# Building a nanobody interface on Parachlamydia uL29, one mutation at a time

The target here is uL29, a protein of the large ribosomal subunit, from Parachlamydia; the sequence used may be only one domain of it. The binder is a nanobody, and both chains are numbered sequentially from their first residue.

Target: MSKARELINQSLDELQASLSDKRKELYALVVAKKNTKKLEKPHRIPSLKKDIARLHTVIHAKTLQEQSQAV

Starting binder: QVQLVETGGGLVQPGGSLRLSCAASGFNISDYDFGWARQVPGKGLEWVSYIFYDGDTAYQDSVKGRFTISRDNAKSTVYLQMNSLKPEDTAVYYCATYRYDFSSGKTTDSWGQGTQVTVSS

Backbone model:
């Protein structure tokens, strides 16, 4: 679980890697829920979506910051 | 229809305080993340602080302990309390809001016009 403080200090590469890992986990949970109609940890899907949304916010902001500093 | 209006900027002496307000209209802010960024003319944009839709916050190291970001969803307003201001805090401060859309896979962002903060003796 990523806290906002930790995200602001990470590099774009680290953030992209975290995003990739969380998207893979979310996909696996969605597939598992569809196949069994039962989710062992019902809070996990909303929690992952929150983490993914935060990552996208920070990645987008850092990308704009880096673009603004080009000469 | 997202509109953001920053207010509260001005001229202040070193050590002083200012409170910036970001008034949002045209949407329910409860699902949105917000941030304050600043830019010195001729320099790049620098992120200062974030507040996420669930209330969690983050600060750049150079402002930690001096600046406090907060939100009031009922008033559709985000604030940045700036204390112990230094000349290097001089910049145009922008409020921005973000939302990730799971159906499209895209992040949308909207920005205010900015408010000037000048810290000078």
């Amino acid at each position: 679980m990523s806290k906002a403080r930790e995200l602001i200090n990470q590099s774009l590469d680290e953030l992209q890697a975290s995003l990739s890992d969380k998207r893979k986990e979310l996909y696996a949970l969605v597939v598992a829920k569809k196949n069994t109609k039962k989710l062992e940890k019902p809070h996990r899907i909303p929690s992952l979506k929150k983490d993914i949304a935060r990552l996208h916010t920070v990645i987008h902001a850092k990308t704009l910051q880096e673009q603004s500093q080009a000469v | 229809q997202v509109q953001l209006v920053e207010t509260g900027g001005g001229l202040v002496q070193p050590g002083g305080s200012l409170r910036l307000s970001c008034a949002a209209s045209g949407f329910n802010i409860s699902d949105y993340d917000f941030g304050w960024a600043r830019q010195v003319p001729g320099k790049g944009l620098e992120w200062v602080s974030y507040i996420f839709y669930d209330g969690d916050t983050a600060y750049q190291d150079s402002v930690k302990g001096r600046f406090t970001i907060s939100r009031d969803n009922a008033k559709s307003t985000v604030y940045l309390q700036m204390n112990s201001l230094k000349p290097e805090d001089t910049a145009v401060y922008y409020c921005a809001t973000y939302r990730y859309d799971f159906s499209s896979g895209k992040t949308t962002d909207s920005w205010g016009q900015g408010t000037q903060v000048t810290v000078s003796s």

The target is rich in Lys and Arg, so acidic binder residues have plenty of possible partners. How the starting design sits is unclear: its predicted pose was not settled enough to read contacts from. Every structure here is a computer prediction, and the binding outcomes were scored from those predictions, not measured at the bench. Below, "the parent sequence" means the best design so far, and each new design is compared with it.

## Where CDR2 and CDR3 meet the target

The first design carried two mutations, Tyr50 to Trp in CDR2 and Thr107 to Leu in CDR3. The thing to know about this pair is that it was predicted to strengthen the interaction with the target. With no reliable starting pose, there were no old contacts to compare. In the new model, the binder's Trp50 packed against target Ile8, while Leu107 lay against target His56, Thr57 and His60. Added nonpolar surface probably helped, but the two changes were never separated. Both were carried forward into the new parent sequence.

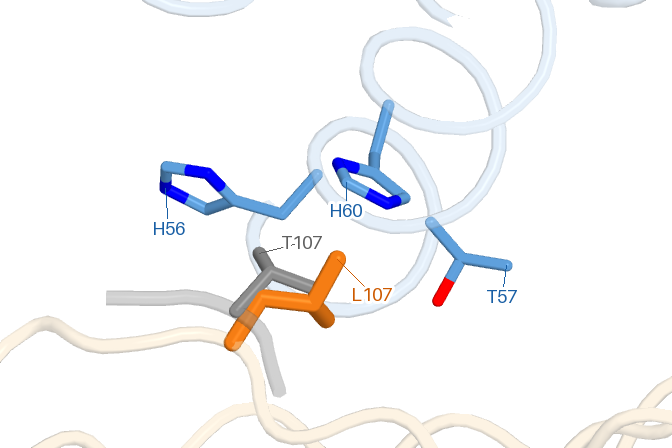
Thr107 to Leu near target residues His56, Thr57 and His60, with the old side chain in gray, the new one in orange and the target in blue. Each close-up shows one of several predicted models, with close polar atoms joined by dashes; the text follows the consensus of the predictions, so the two can differ.

The next design changed Asp54 in CDR2 to Glu. This mutation, when placed in the parent sequence, was predicted to shift binding sharply in the unfavorable direction. Asp54 had formed a salt bridge with target Arg54. The Glu version gave no dependable pose, so its contacts can't be read. Glu has the same charge but a longer side chain, so length may be what matters here. The parent sequence kept Asp54.

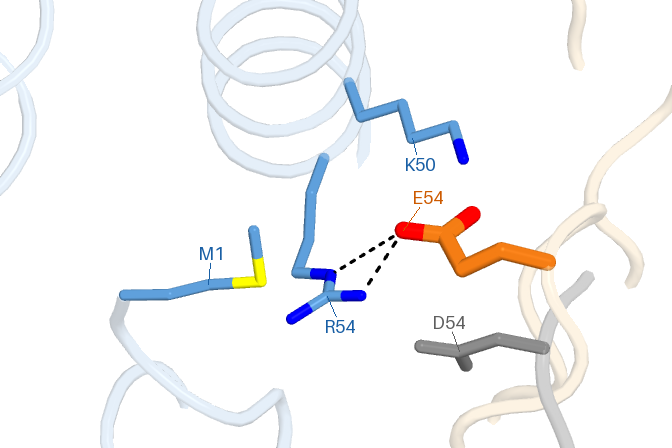
Asp54 to Glu, shown with target residues Met1, Lys50 and Arg54.

Then came Tyr98 to Val in CDR3. When introduced into this binder, it had essentially no predicted effect on binding. Tyr98 had packed on target Thr57 and His60, and the smaller Val still touched both. Elsewhere, binder Asp109 gained a hydrogen bond and packing to target His60, while binder Leu45 and Trp111 lost their packing on target Leu64. These gains and losses may roughly have offset each other. The parent sequence kept Tyr98.

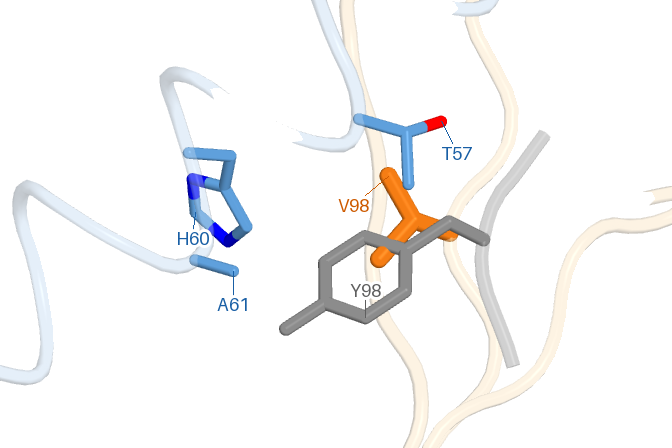
Tyr98 to Val, shown with target residues Thr57, His60 and Ala61.

Another design combined Asp56 to Asn in CDR2 with Tyr98 to Leu in CDR3. The thing to know about this pair is that it was predicted to weaken the interaction with the target severely. In the parent sequence, Asp56 formed a salt bridge with target Arg54, made a hydrogen bond to the backbone of target Ala4 and packed on that residue; Tyr98 covered Thr57 and His60. No trustworthy pose came back for the double mutant. Asn is neutral and cannot form that salt bridge, which may be part of the problem, but the pair doesn't show which change did the damage. Neither was kept.

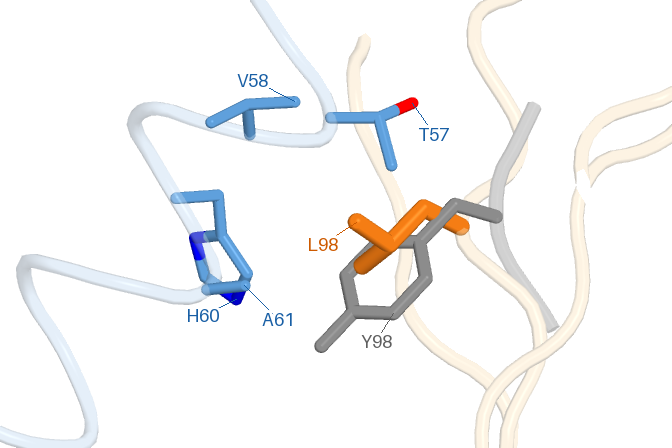
Tyr98 to Leu, laid onto the earlier design's pose, with target residues Thr57, Val58, His60 and Ala61.

## Leu107, Phe52 and their neighbors

At the CDR3 position filled by Leu107, the next design tried Trp. Leu107 to Trp, when placed in the parent sequence, was predicted to shift binding strongly in the unfavorable direction. Leu107 had packed on target His56, Thr57 and His60; with Trp, the model no longer settled on a pose. Trp is much bulkier, and the space beside those residues may not accommodate it. Leu107 stayed.

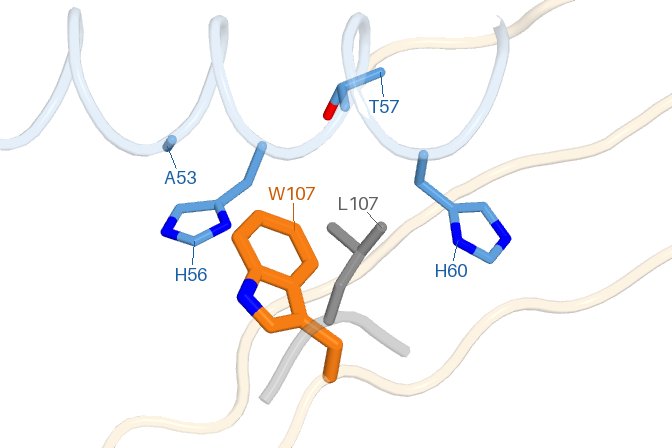
Leu107 to Trp, laid onto the earlier design's pose, with target residues Ala53, His56, Thr57 and His60.

Next was Phe52 to Lys in CDR2. When introduced into this binder, it was predicted to impair binding badly. Phe52 had packed against target Ala4, Arg54, Thr57 and Val58. The Lys version had no reliable pose. A plausible reason is that Lys swaps an aromatic ring for a positive charge in a spot that includes target Arg54. Phe52 stayed.

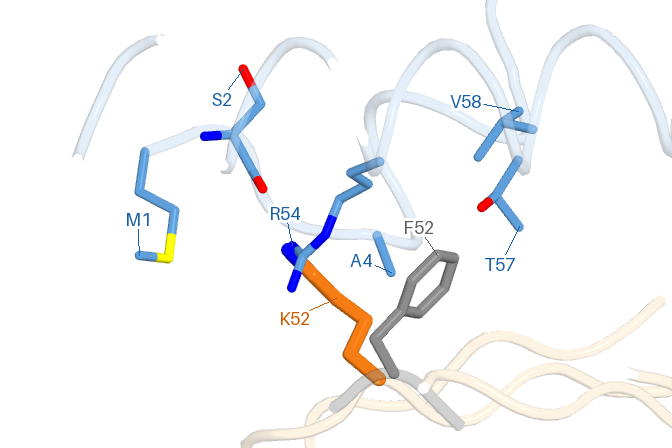
Phe52 to Lys, laid onto the earlier design's pose, with target residues Met1, Ser2, Ala4, Arg54, Thr57 and Val58.

Two CDR3 mutations followed together, Tyr100 to Phe and Leu107 to Val. The thing to know about this combination is that it was predicted to weaken the interaction with the target. Phe100 kept the packing on target Ala53 and His56 but lost Tyr100's hydrogen bond to target Arg23. Val107 still touched His56 and His60 but no longer Thr57. New contacts appeared too: binder Trp50 on target Ala61, and a salt bridge from binder Asp56 to target Arg5. The smaller Val may have left less packing, though the blame can't be divided. Neither change was kept.

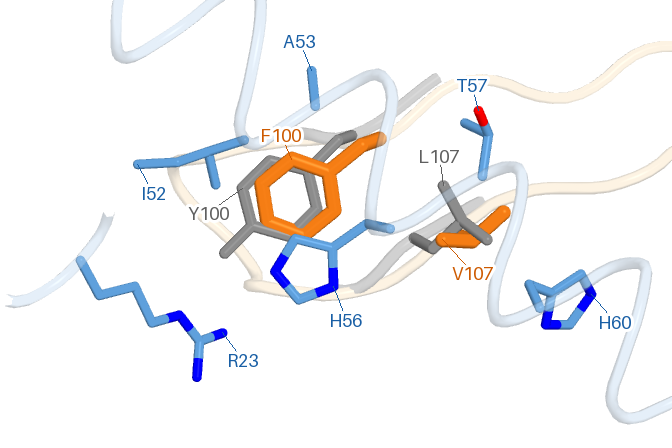
Tyr100 to Phe and Leu107 to Val, shown with target residues Arg23, Ile52, Ala53, His56, Thr57 and His60.

## The CDR2 edge and the CDR3 aromatics

This design paired Tyr59 to Trp at the end of CDR2 with Tyr98 to Phe in CDR3. The pair, when placed in the parent sequence, was predicted to shift binding favorably. Tyr59 had made no steady contact, whereas Trp59 packed on target Arg5. Phe98 kept Tyr98's packing on Thr57 and His60. Binder Asp56 gained hydrogen bonds to target Ser2 and to the backbone of target Lys3, and the backbone of binder Thr57 gained one to Ser2; binder Leu45 lost its packing on target Leu64. The extra contacts around CDR2 may account for the gain, but it belongs to the pair. Both mutations joined the parent sequence.

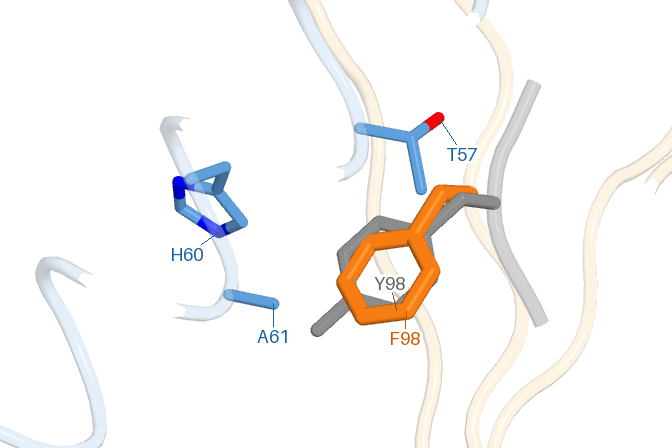
Tyr98 to Phe, shown with target residues Thr57, His60 and Ala61.

Tyr100 to His in CDR3 was next. When introduced into this binder, it was predicted to impair binding. Tyr100 had packed on target Ala53 and His56 and hydrogen-bonded to target Arg23. His100 kept the packing and traded that bond for one to His56. His has a smaller, more polar ring, which may suit this packing spot less well. Tyr100 stayed.

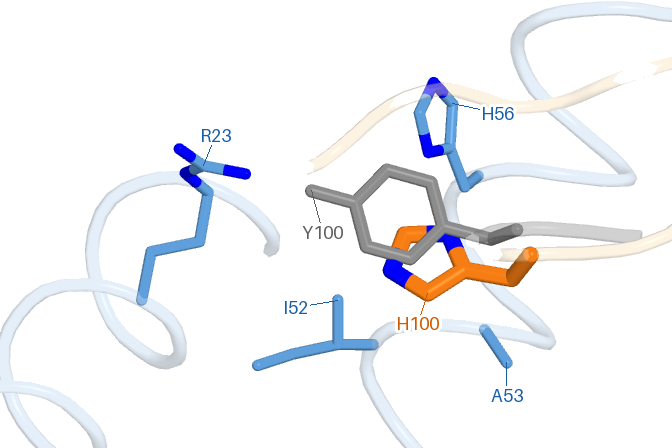
Tyr100 to His, shown with target residues Arg23, Ile52, Ala53 and His56.

Back in CDR2, a design changed Phe52 to Leu. The thing to know about this mutation is that it was predicted to weaken the interaction with the target drastically. Leu52 still packed on target Ala4 and Arg54, but the contacts with Thr57 and Val58 were gone, as was the hydrogen bond from binder Asp56 to target Ser2. Leu is nonpolar like Phe but lacks the broad ring, which probably explains the lost coverage. Phe52 stayed.

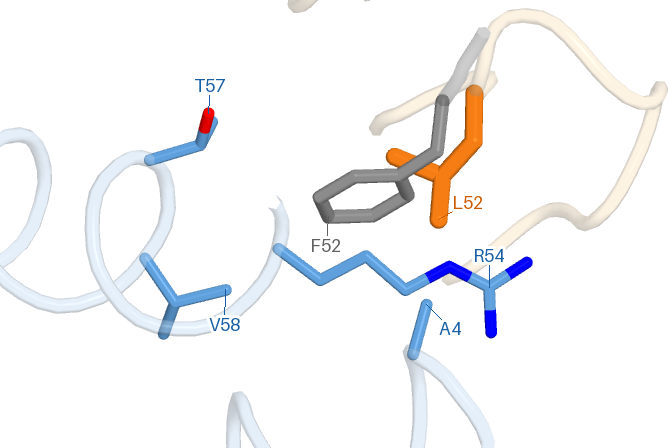
Phe52 to Leu, shown with target residues Ala4, Arg54, Thr57 and Val58.

Leu107 to Asn then tested a polar side chain in CDR3. This mutation, when placed in the parent sequence, was predicted to leave binding about where it was. Asn107 packed on target His56 and His60 just as Leu107 had. Binder Phe98 gained packing on target Ala61, while binder Asp56 lost its salt bridge with target Arg54. Asn is close to Leu in size, which may be why it was tolerated. The parent sequence kept Leu107.

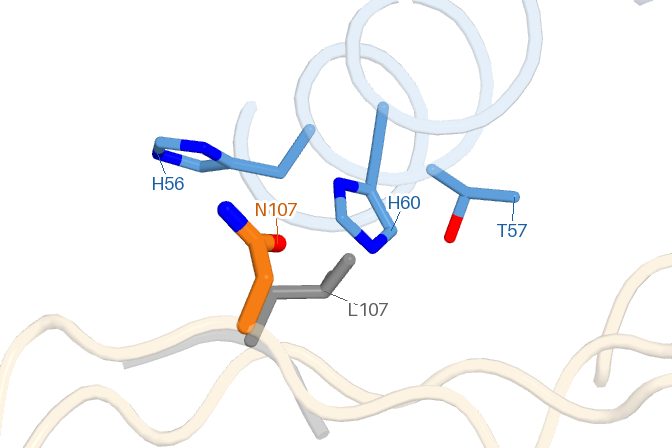
Leu107 to Asn, shown with target residues His56, Thr57 and His60.

The next mutation was Asp56 to Pro in CDR2. When introduced into this binder, it was predicted to impair binding. Asp56 had hydrogen-bonded to target Ser2 and to the backbones of target Lys3 and Ala4, packed on Ala4 and formed a salt bridge with Arg54. Pro56 only packed on Arg54. Two other hydrogen bonds vanished as well: binder Thr57's backbone to Ser2, and binder Tyr100 to Arg23. Pro's side chain has neither charge nor hydrogen-bonding groups, so it probably cannot replace Asp here. Asp56 stayed.

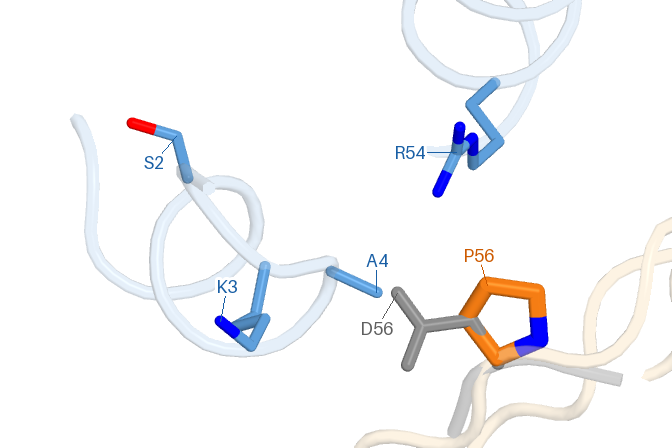
Asp56 to Pro, shown with target residues Ser2, Lys3, Ala4 and Arg54.

Another double mutant took Trp59 back to Tyr and changed Tyr100 to Phe. The thing to know about this pair is that it was predicted to leave the interaction with the target nearly unchanged. Tyr59 lost Trp59's packing on target Arg5 and only grazed Ile8. Phe100 still packed on Ala53 and His56, without the bond to Arg23. The hydrogen bonds from binder Asp56 to Ser2 and the Lys3 backbone, and from binder Thr57's backbone to Ser2, also disappeared. The contacts don't explain why so many losses cost so little. The parent sequence kept Trp59 and Tyr100.

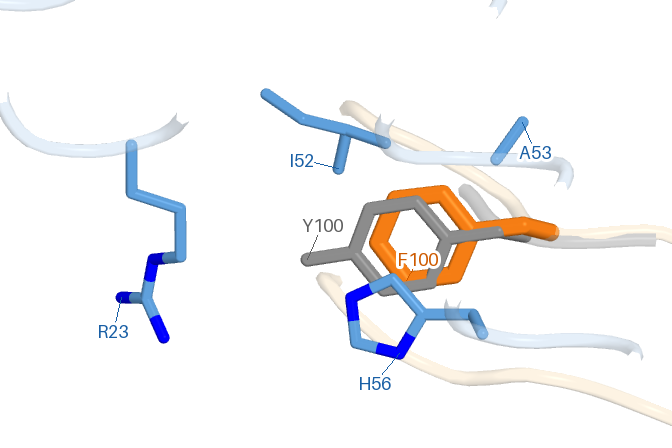
Tyr100 to Phe, shown with target residues Arg23, Ile52, Ala53 and His56.

## Asp109, Ser30 and Tyr53

Late in CDR3, Asp109 to Asn came next. This mutation, when placed in the parent sequence, was predicted to shift binding favorably. Asp109 had hydrogen-bonded to and packed on target His60, and Asn109 did the same. The only listed gain was binder Phe98 packing on target Ala61, which had also appeared with Asn107 without any clear benefit. The contacts therefore don't really explain the improvement. Asn109 entered the parent sequence.

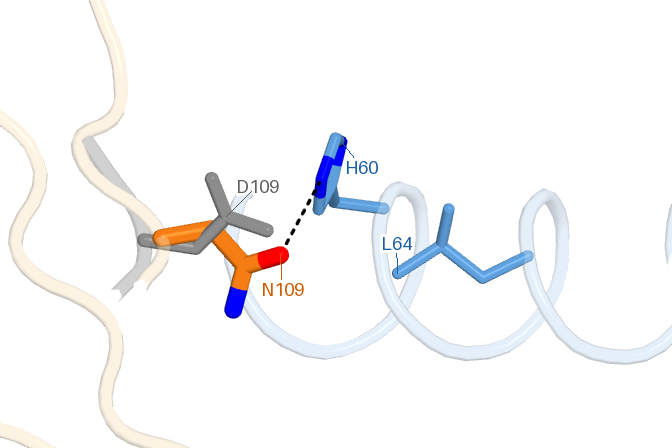
Asp109 to Asn, shown with target residues His60 and Leu64.

In CDR1, a design changed Ser30 to Thr. When introduced into this binder, it had practically no predicted effect on binding. Neither side chain made a steady contact with the target, so a small change there would be expected to matter little. Binder Lys64 did end up near target Arg5, an unhelpful pairing of like charges, but without a clear penalty. Ser30 stayed.

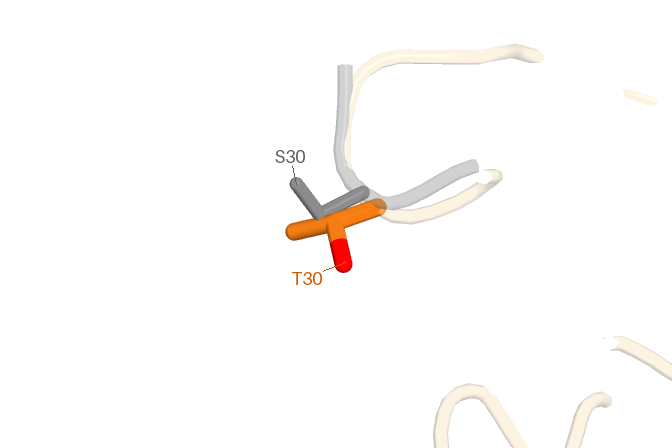
Ser30 to Thr, with no target residue close enough to be drawn.

Tyr53 to Lys in CDR2 followed. The thing to know about this mutation is that it was predicted to strengthen the interaction with the target. Tyr53 had made only marginal contact with target Lys50, and Lys53 made equally marginal contact with target Ala53. The notable change was next door, where binder Asp54 gained a salt bridge with target Lys50. That extra charge pairing may be the source of the gain. Lys53 was carried into the parent sequence.

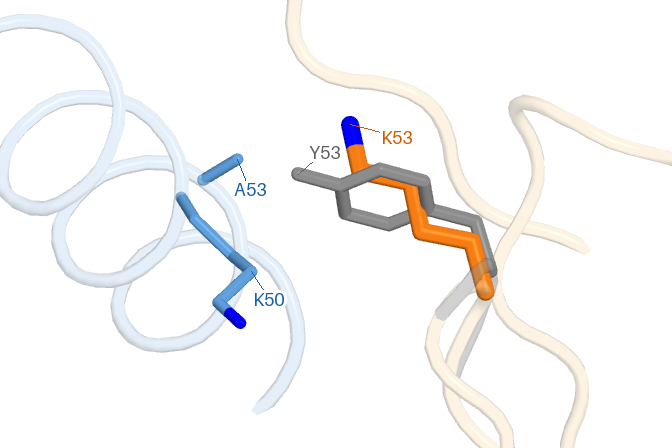
Tyr53 to Lys, shown with target residues Lys50 and Ala53.

## The CDR3 ring cluster

Tyr100 was changed once more, this time to Asn. This mutation, when placed in the parent sequence, was predicted to shift binding far in the unfavorable direction. Tyr100 now packed on target Ala53 and His56 without the earlier bond to Arg23. Asn100 still touched both residues and added a hydrogen bond to the backbone of Ala53. The new bond evidently didn't compensate in the prediction, perhaps because Asn has no aromatic ring to pack. Tyr100 stayed.

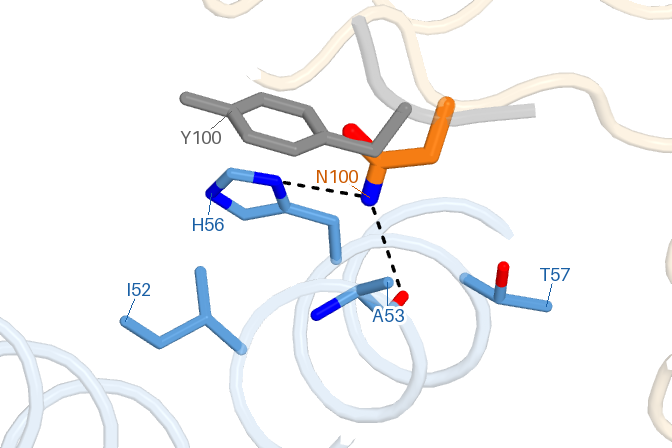
Tyr100 to Asn, shown with target residues Ile52, Ala53, His56 and Thr57.

A further design changed two CDR3 rings, Phe98 to Leu and Phe102 to Leu. When introduced into this binder, the pair was predicted to impair binding severely. Leu98 kept target Thr57 and His60 but lost Ala61; Leu102 kept Lys49 but lost Ile52. Replacing two rings with smaller side chains probably cut the nonpolar packing, though the share due to each is unknown. Both Phe residues stayed.

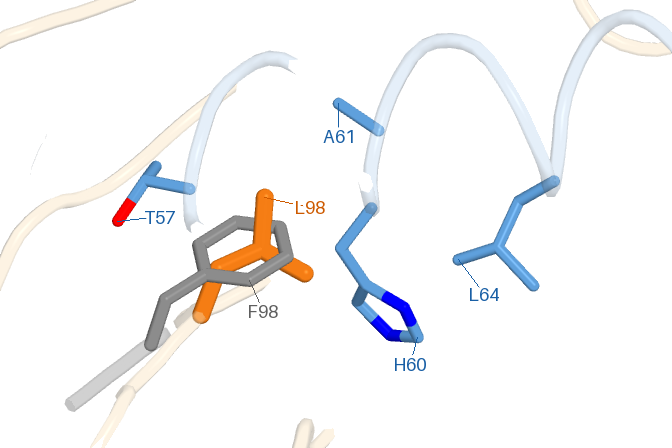
Phe98 to Leu, shown with target residues Thr57, His60, Ala61 and Leu64.

## The overall best design

The best design was the parent sequence left standing after that last comparison. It carries Tyr50 to Trp, Tyr53 to Lys, Tyr59 to Trp, Tyr98 to Phe, Thr107 to Leu and Asp109 to Asn. It was predicted to bind far better than the starting design, and its modelled interface is well defined.

Final binder: QVQLVETGGGLVQPGGSLRLSCAASGFNISDYDFGWARQVPGKGLEWVSWIFKDGDTAWQDSVKGRFTISRDNAKSTVYLQMNSLKPEDTAVYYCATFRYDFSSGKLTNSWGQGTQVTVSS

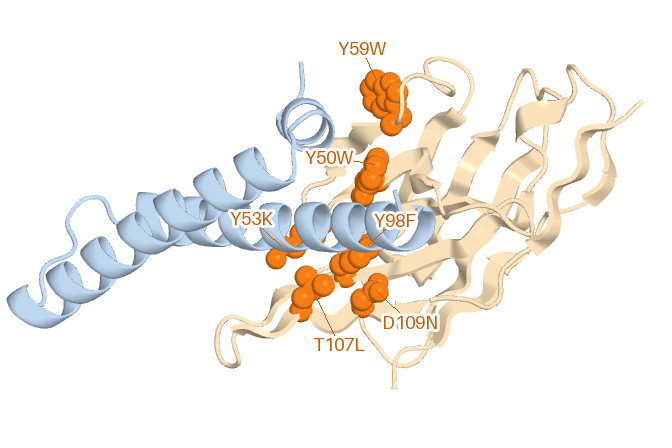
The whole final complex, with the target in pale blue, the binder in pale orange and the side chains that differ from the start as orange spheres.

## What this target wants from a binder

The predictions favor a CDR2 that combines one large ring with well-placed acids. Position 52 needs Phe, which covers target Ala4, Arg54, Thr57 and Val58; both Lys and Leu were much worse. Position 54 needs Asp, which pairs with target Lys50 and Arg54 in the final model, and the longer Glu failed. Position 56 also favors Asp, close to target Ser2, Ala4 and Arg54. Pro was worse there, while Asn was tested only alongside another change. Lys at 53 helped, perhaps through its neighbor Asp54.

In CDR3, position 100 favors an aromatic side chain against target Ala53 and His56. Tyr is the safe choice, Phe looked tolerable in one pairing, and His and Asn lost ground. Position 107 suits a mid-sized side chain: Leu and Asn were about equal, and Trp was far too much. Position 98 is harder to read. Phe sits well there and Val was tolerated in place of Tyr, but Leu appeared only in poor double mutants. Phe102 packs on Lys49 and Ile52, though it too was tested only in a pair. Asn beat Asp at 109 for reasons the contacts don't show.

Trp50 and Trp59 came in with partner mutations, so their own value is unproven. The final model also has Asp33 against target Thr57 and Trp47 against Ala61 and Gln65, but neither was ever varied. What the predictions warn against is lengthening or neutralizing the CDR2 acids, shrinking Phe52, or forcing extra bulk in at 107.